# Designing a nanobody against a Methylobacterium phage tail protein

The starting design is a nanobody of 117 residues that sits against a largely helical surface of a Methylobacterium phage tail protein, using CDR2, CDR3 and part of its framework. Residues are numbered sequentially along each chain, not by an antibody scheme. Every structure and outcome here is a model's prediction, untested by experiment.

Target, possibly one domain of the protein: MAEFDIKGVTYRSGKMVGLTQIHVLRRAAPVIKPLFSGMATGMTPDVAGAIIEGLGELPDEKMNYILDHTLAVVEMKQDDQRWAKIKSTNGMAFMFDEIGRNGLLMLTISAYVLYDNYYPLFLEAPLLFSGGGQFQLPN

Starting nanobody: QVQLQESGGGLVQAGGSLRLSCKASGITVSDYMMTWYRQAPGKERELVALIFRSGLIFTVDSVKGRFTISRDNVQNTVYLEMNNLKPEDTAVYYCNAENFRTELEYWGQGTQVTVSS

Structure prediction before any mutation:
């Protein structure tokens, strides 16, 4: 699991598994593929901001799908050094009001999950991020 | 009919500058995420810079500080200002317009930029 900090709070990202990986990738690839192609190093505030902006450009149904599944694999570090999931087991509720009430925080966490889950795969197999072609001639 | 027309490419010596233009017709550039890509021979097409509908800009690390994307909504044109050009910037540069909500995407034909040492 990869750790990341947002405003003094430590989170960690698990991995999405099975068909969820594919369904999330199909929806997120238009946003993350071009950004991953332009990265020289790891996640930066500029890259995170661009992912957040790109997620907001998606149709709401795709954005919500991505949020639902990315946030489901996130844990927040507690004061006693334990890790607690930020979503309930069935995915229906947030376990922490400060996250569930903060759309920007949710998008930020989701951006880090997408990076952790897909950037290694992008480096290994970038063609999996293509939507059916490289580019098309103009009309 | 939608058309994106790139211009402003050419041959330039290392350290020089060029400004690429992407003039759109049939669409309004502010309704789209506008992106410059480039492709060198034998390489994959790569992102250079983009401007979201909101106006937020992202520039890739390899050209950050040297290239600047901008949008002129009155002229319906997107620009790529390229400074301190290097031989590795040699490529065909493509303009792209994409709207994720309508799933519409358009490409220009490309303009060649060649940077000699």
């Amino acid at each position: 699991m990869a750790e990341f900090d947002i405003k003094g709070v430590t989170y960690r990202s698990g991995k999405m598994v099975g068909l969820t990986q594919i369904h999330v990738l199909r929806r997120a690839a238009p946003v993350i593929k071009p950004l991953f192609s332009g990265m020289a190093t790891g996640m930066t505030p500029d890259v995170a901001g661009a992912i957040i902006e790109g997620l907001g450009e998606l149709p709401d149904e795709k954005m919500n799908y991505i949020l639902d599944h990315t946030l489901a694999v996130v844990e927040m570090k507690q004061d006693d050094q334990r890790w607690a999931k930020i979503k309930s087991t069935n995915g229906m509720a947030f376990m922490f009001d400060e996250i569930g009430r903060n759309g920007l925080l949710m998008l930020t966490i989701s951006a880090y999950v997408l990076y952790d889950n897909y950037y290694p795969l992008f480096l290994e197999a970038p063609l999996l991020f293509s939507g059916g072609g490289q580019f098309q001639l103009p009309n | 009919q939608v058309q994106l027309q790139e211009s402003g490419g050419g041959l330039v010596q290392a350290g020089g500058s060029l400004r690429l233009s992407c003039k759109a017709s049939g669409i309004t550039v502010s309704d789209y995420m506008m992106t410059w890509y480039r492709q060198a021979p034998g390489k994959e097409r790569e992102l250079v810079a983009l401007i979201f509908r909101s106006g937020l800009i992202f520039t890739v690390d390899s050209v950050k500080g040297r290239f600047t994307i901008s949008r002129d909504n009155v002229q319906n044109t997107v620009y790529l200002e390229m400074n301190n050009l290097k031989p590795e910037d040699t490529a065909v540069y493509y303009c792209n317009a994409e709207n994720f909500r309508t799933e519409l995407e358009y490409w220009g034909q490309g303009t060649q930029v060649t940077v000699s040492s």

The binder's Phe52, Phe58 and Phe100 supply nonpolar contact, while its Arg53, Lys64, Arg101 and Glu103 form salt bridges. Each mutant is built on the current lead, initially this design, and compared with it.

## Phe100 to Tyr

Phe100, in the binder's CDR3, rests against the target's Pro30, Val31, Glu57 and Leu58. What does adding a hydroxyl do?

The mutant ranks lower. The nanobody docks differently, with Tyr100 against the target's Gln78, Ala84 and Phe96. The original, mostly greasy site may be a poor home for a polar tip.

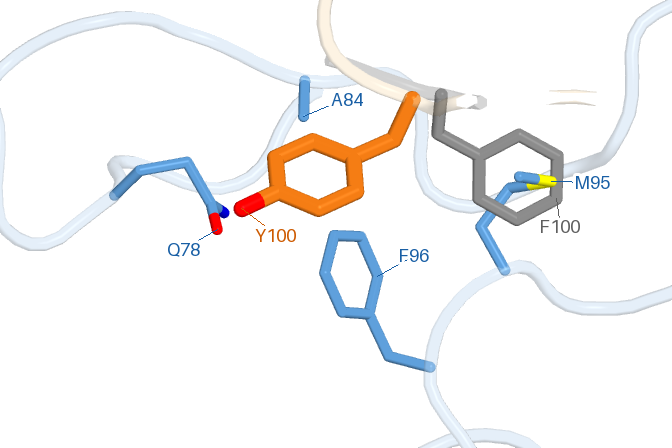
Phe100 to Tyr near the target's Gln78, Ala84, Met95 and Phe96, with the old binder laid onto the new pose, the old side chain gray, the new one orange and target residues blue. Throughout, dashed lines are the polar contacts of just the one model drawn; the text counts only contacts that most of the models share.

## Phe58 to Leu

In CDR2, the binder's Phe58 lies across the target's Leu35, Asp46, Val47 and Ala50. Can a smaller hydrophobic residue do its job?

Computed binding goes down sharply, and the model cannot place the nanobody reliably. Leucine probably covers too little of this patch.

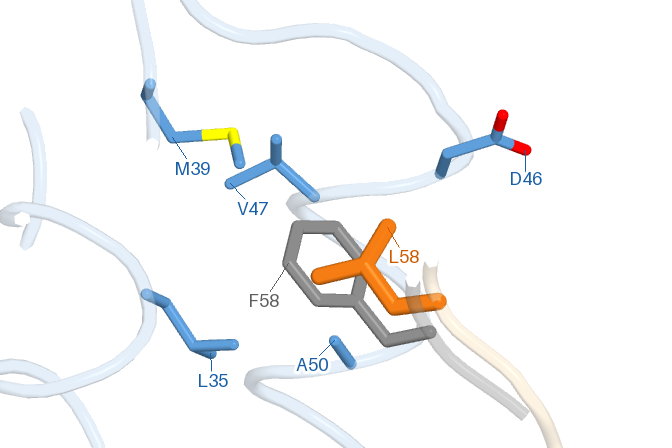
Phe58 to Leu, with the target's Leu35, Met39, Asp46, Val47 and Ala50.

## Phe58 to Met

Methionine is longer and more flexible than leucine. How does it fare in place of the same ring?

It ranks far lower than the current lead, with no dependable pose. Reach apparently cannot substitute for a broad, flat face.

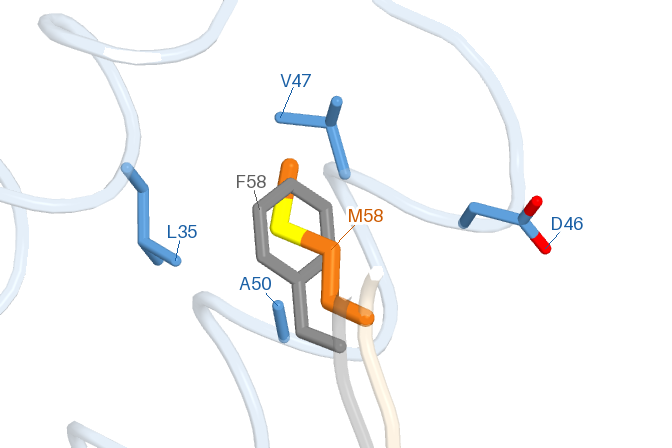
Phe58 to Met, with the target's Leu35, Asp46, Val47 and Ala50.

## Glu103 to Leu and Tyr106 to His

In the binder's CDR3, Glu103 pairs with the target's Lys62, while Tyr106 has no lasting contact. What happens when both change?

Computed binding goes down steeply and the docking becomes uncertain. Losing the salt bridge is a plausible cause, but the two swaps cannot be separated.

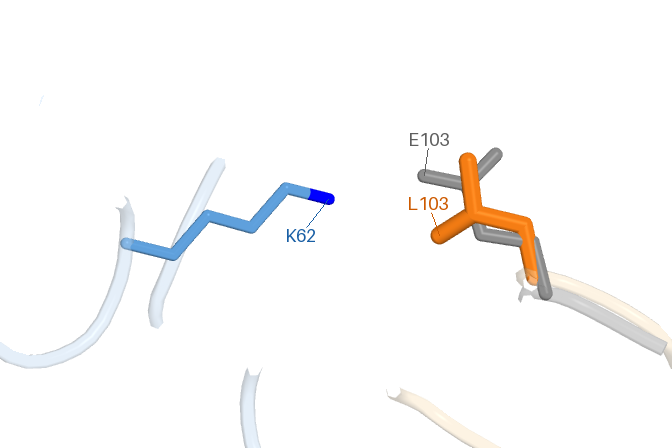
Glu103 to Leu, with the target's Lys62.

## Phe58 to Val

Valine is short and branches close to the backbone. Does that shape suit the binder's position 58, over the target's Leu35 and Val47?

This mutant ranks far lower, and no trustworthy pose emerges. Hydrophobicity alone seems insufficient here.

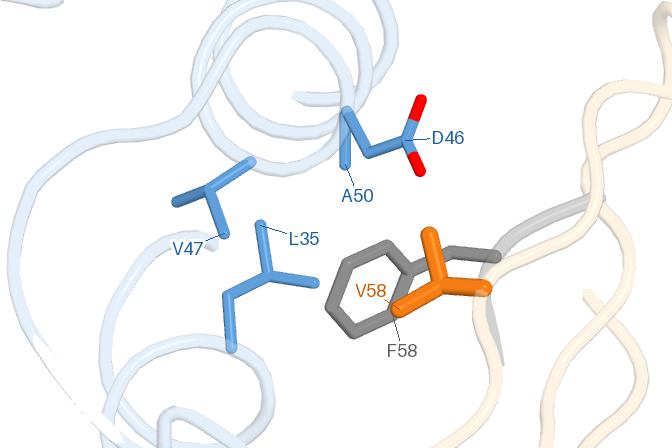
Phe58 to Val, with the target's Leu35, Asp46, Val47 and Ala50.

## Leu50 to Lys

The binder's Leu50, in CDR2, only grazes the target's Leu35. What does a charge do at so light a contact?

Computed binding goes down a long way, leaving the placement unresolved. Lysine may have to shed water beside a nonpolar surface without gaining a charged partner.

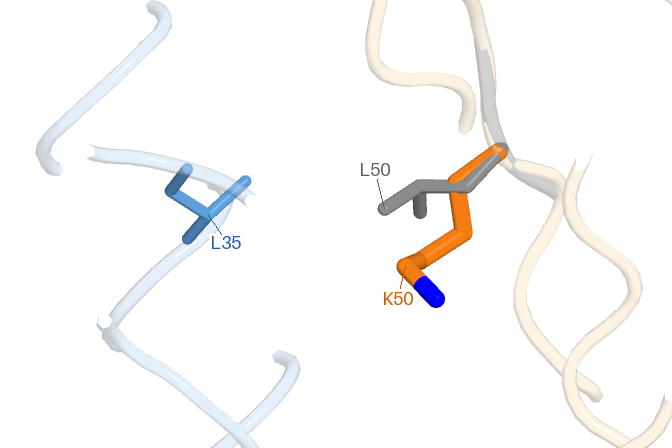
Leu50 to Lys near the target's Leu35, with the mutant laid onto the earlier design's pose.

## Glu98 to Phe

Glu98, in the binder's CDR3, has no steady partner on the target. What comes of trading this acid for a ring?

The mutant ranks far higher and becomes the current lead. Phe98 settles against the target's Pro30. Aromatic rings stack well on proline, and removing an acid may also help near an acidic surface. The gain comes even though the binder's Leu47 leaves the target's Pro34 and its Arg101 loses the target's Leu58 and Asp60.

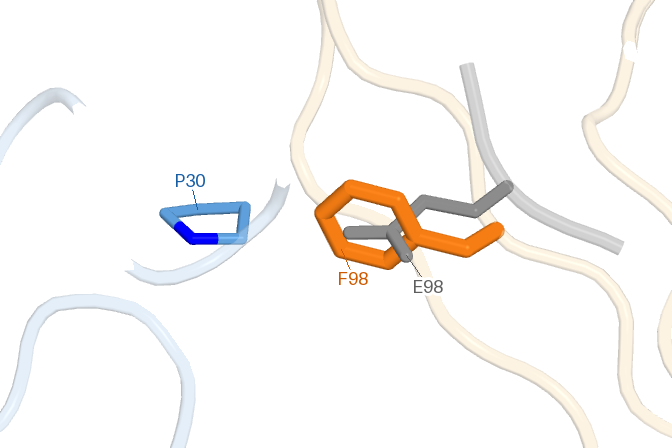
Glu98 to Phe, with the target's Pro30.

## Arg101 to Asn

The binder's Arg101 now just brushes the target's Glu57 and Pro59. Can a short, neutral residue stand in?

Computed binding goes down heavily, and the model finds no convincing arrangement. Such faint contacts do not explain the loss, though attraction to the target's nearby Glu57 and Asp60 might.

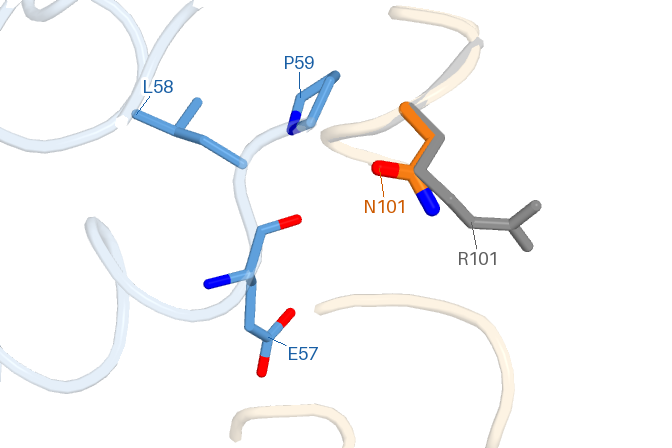
Arg101 to Asn near the target's Glu57, Leu58 and Pro59, with the mutant laid onto the earlier design's pose.

## Leu50 to Ile and Phe58 to Leu

The binder's Leu50 skims the target's Pro34 and Leu35, and its Phe58 still covers Leu35, Asp46, Val47 and Ala50. How do these swaps behave together?

The pair ranks far lower, without a reliable pose. Leu58 alone was costly in the starting design and could account for this, so we learn little about Ile50.

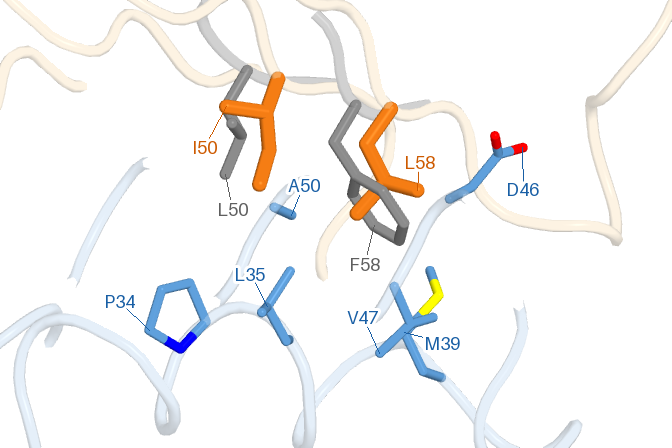
Leu50 to Ile and Phe58 to Leu, with the target's Pro34, Leu35, Met39, Asp46, Val47 and Ala50.

## Met33 to Arg

Met33, in the binder's CDR1, makes no consistent contact with the target. What does a long, basic side chain do here?

Computed binding goes up, and this mutant takes over as the current lead, keeping Phe98. Arg33 hydrogen bonds to the backbone of the target's Pro30, probably adding an anchor there. The binder's Leu47 also gains the target's Pro34 and Leu35, and its Arg53 regains a salt bridge with the target's Glu57.

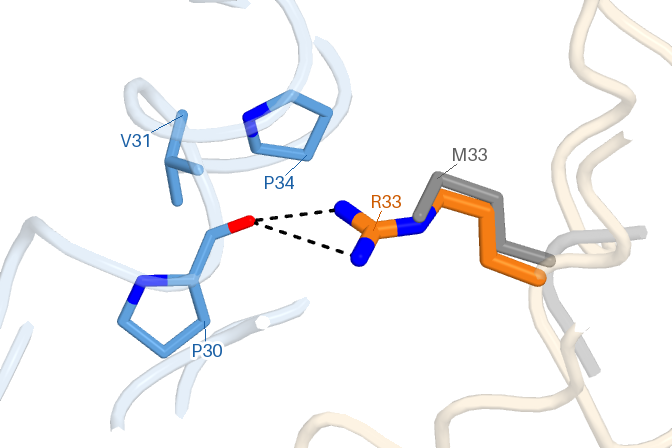
Met33 to Arg, with the target's Pro30, Val31 and Pro34.

## Arg33 to Leu

The binder's Arg33 reaches the backbone of the target's Pro30, among nonpolar side chains. How does leucine compare?

It ranks lower and keeps no steady contact, while other contacts rearrange a little. Neither leucine nor methionine can donate a side-chain hydrogen bond, which may explain arginine's edge over both.

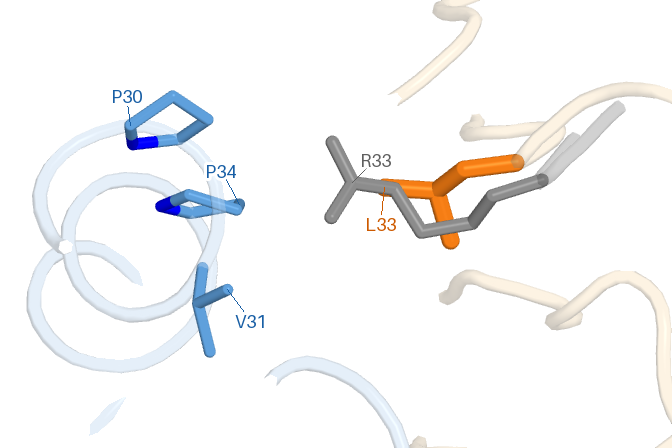
Arg33 to Leu, with the target's Pro30, Val31 and Pro34.

## Phe52 to Leu

The binder's Phe52, in CDR2, lies along a target helix at Ala50, Glu53 and Gly54. What follows from a smaller side chain?

Computed binding goes down. Leu52 keeps the target's Ala50 and Glu53 but loses Gly54, and the pose shifts. The binder's Ser54 and Leu56 gain contacts along the helix, apparently too little to offset losses that include its Leu47 leaving the target's Leu35.

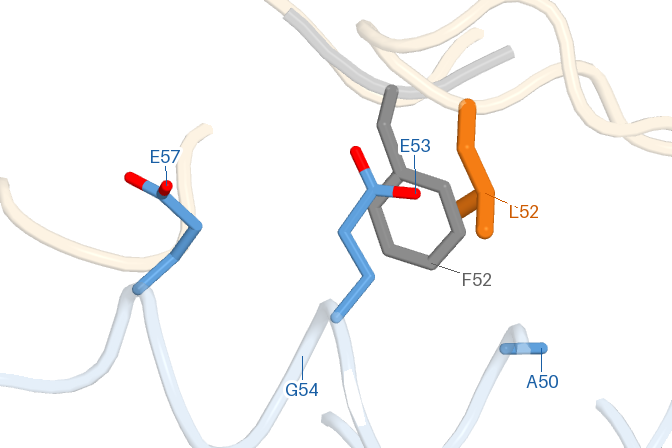
Phe52 to Leu, with the target's Ala50, Glu53, Gly54 and Glu57.

## Arg53 to Tyr

The binder's Arg53, also in CDR2, leans on the target's Glu57 and forms a salt bridge with it. Can a polar ring serve instead?

The mutant ranks far lower, and its position on the target is uncertain. Tyrosine offers bulk and a hydroxyl, but this acid likely calls for a positive charge.

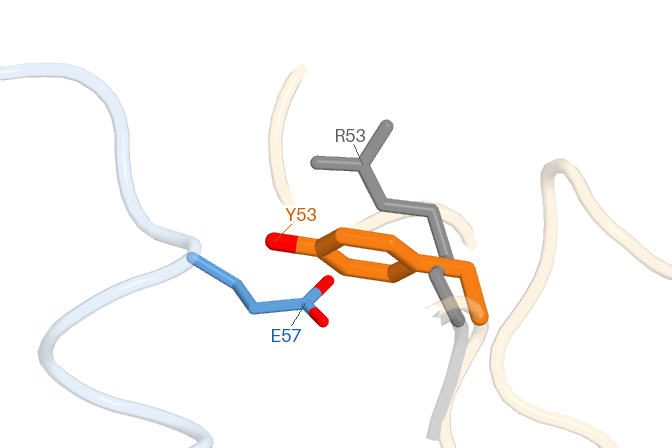
Arg53 to Tyr near the target's Glu57, with the mutant laid onto the earlier design's pose.

## Phe58 to Tyr

We return to the binder's ring over the target's Leu35, Asp46, Val47 and Ala50. What does a hydroxyl do here?

Computed binding stays about level, and the current lead keeps Phe58. Tyr58 touches the same residues, though the binder's Leu47 loses the target's Pro34. Set beside leucine, methionine and valine, this suggests that the aromatic ring is what matters.

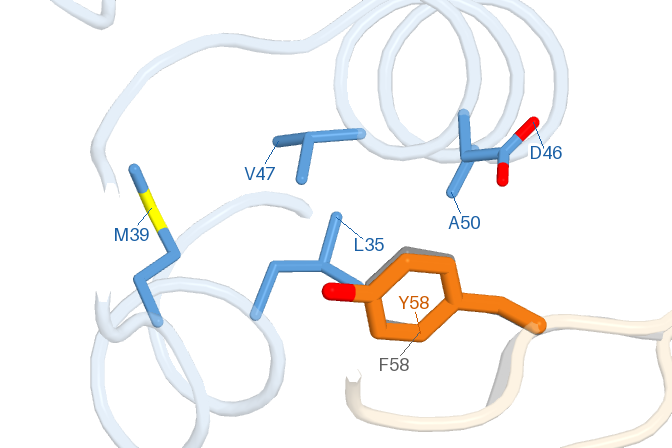
Phe58 to Tyr, with the target's Leu35, Met39, Asp46, Val47 and Ala50.

## Phe52 to Met and Arg53 to Lys

The binder's Phe52 meets the target's Ala50, Glu53 and Gly54, and its Arg53 pairs with the target's Glu57. How does a flexible chain beside a different base fare?

The mutant ranks higher and becomes the current lead. The pose shifts, with Met52 against the target's Ala50 and Glu53. Lys53 keeps the salt bridge and, like the binder's Ser54, gains a backbone hydrogen bond to the target's Glu53. The binder's Glu44 reaches the target's Ser130, while its Leu47 leaves the target's Pro34 and Leu35.

CDR2 may now fit the helix more closely, but neither swap can be credited alone. Leu52 made similar contacts and ranked lower, so contacts explain only part of this.

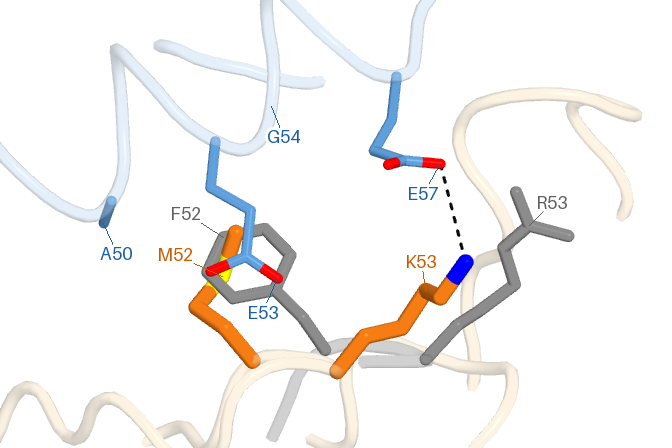
Phe52 to Met and Arg53 to Lys, with the target's Ala50, Glu53, Gly54 and Glu57.

## Ile57 to Leu

The binder's Ile57, in CDR2, has only a glancing contact with the target's Asp46. Does moving its branch matter?

The ranking is essentially unchanged, so Ile57 stays. Leu57 touches the target's Asp46 just as lightly, suggesting that neither side chain contributes much.

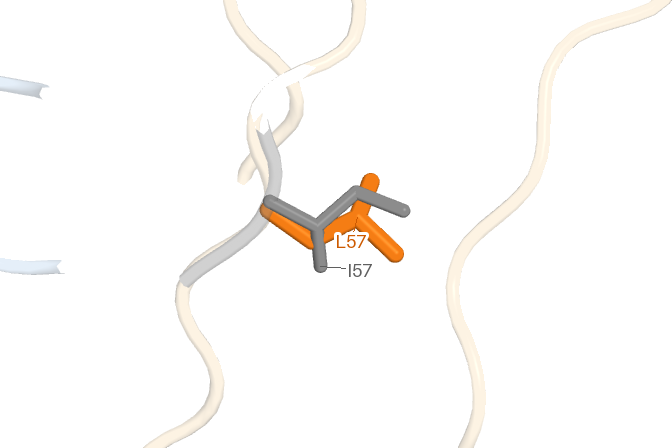
Ile57 to Leu, with no target residue close enough to be drawn.

## The resulting design

The best design overall carries Glu98 to Phe, Met33 to Arg, Phe52 to Met and Arg53 to Lys. It ranks far higher than the start, and its interface is predicted with confidence.

Final nanobody: QVQLQESGGGLVQAGGSLRLSCKASGITVSDYRMTWYRQAPGKERELVALIMKSGLIFTVDSVKGRFTISRDNVQNTVYLEMNNLKPEDTAVYYCNAFNFRTELEYWGQGTQVTVSS

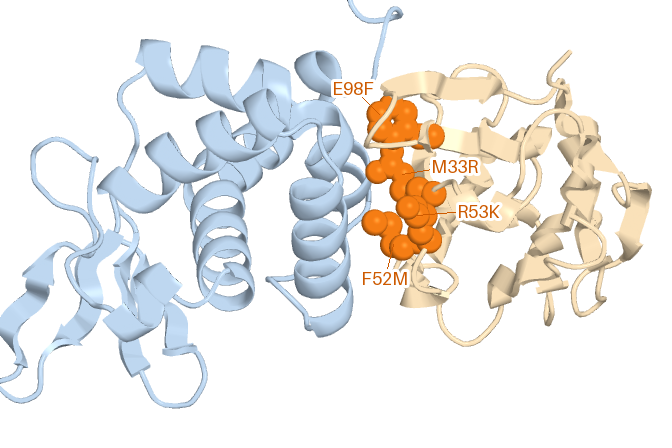
The whole final complex, with the target pale blue, the binder pale orange and the side chains that differ from the start as orange spheres.

## What does this target want?

The predictions favor aromatic rings on its nonpolar patches: Phe or Tyr at binder position 58 over the target's Leu35 and Val47, Phe98 on the target's Pro30, and Phe100 by the target's Val31 and Leu58. They also favor the binder's Arg33 as a hydrogen-bond donor to the target's Pro30 backbone.

Around these, they favor matched charges: a base at binder position 53 for the target's Glu57, ideally Lys alongside Met52, and the binder's Arg101, which again pairs with the target's Asp60 in the final design. The binder's Glu103, facing the target's Lys62, looks worth keeping, though it was never changed alone.

On the binder, the predictions argue against aliphatic residues at 58, Tyr at 100, Lys at 50, Leu at 33 or 52, and removing the positive charge at 53 or 101.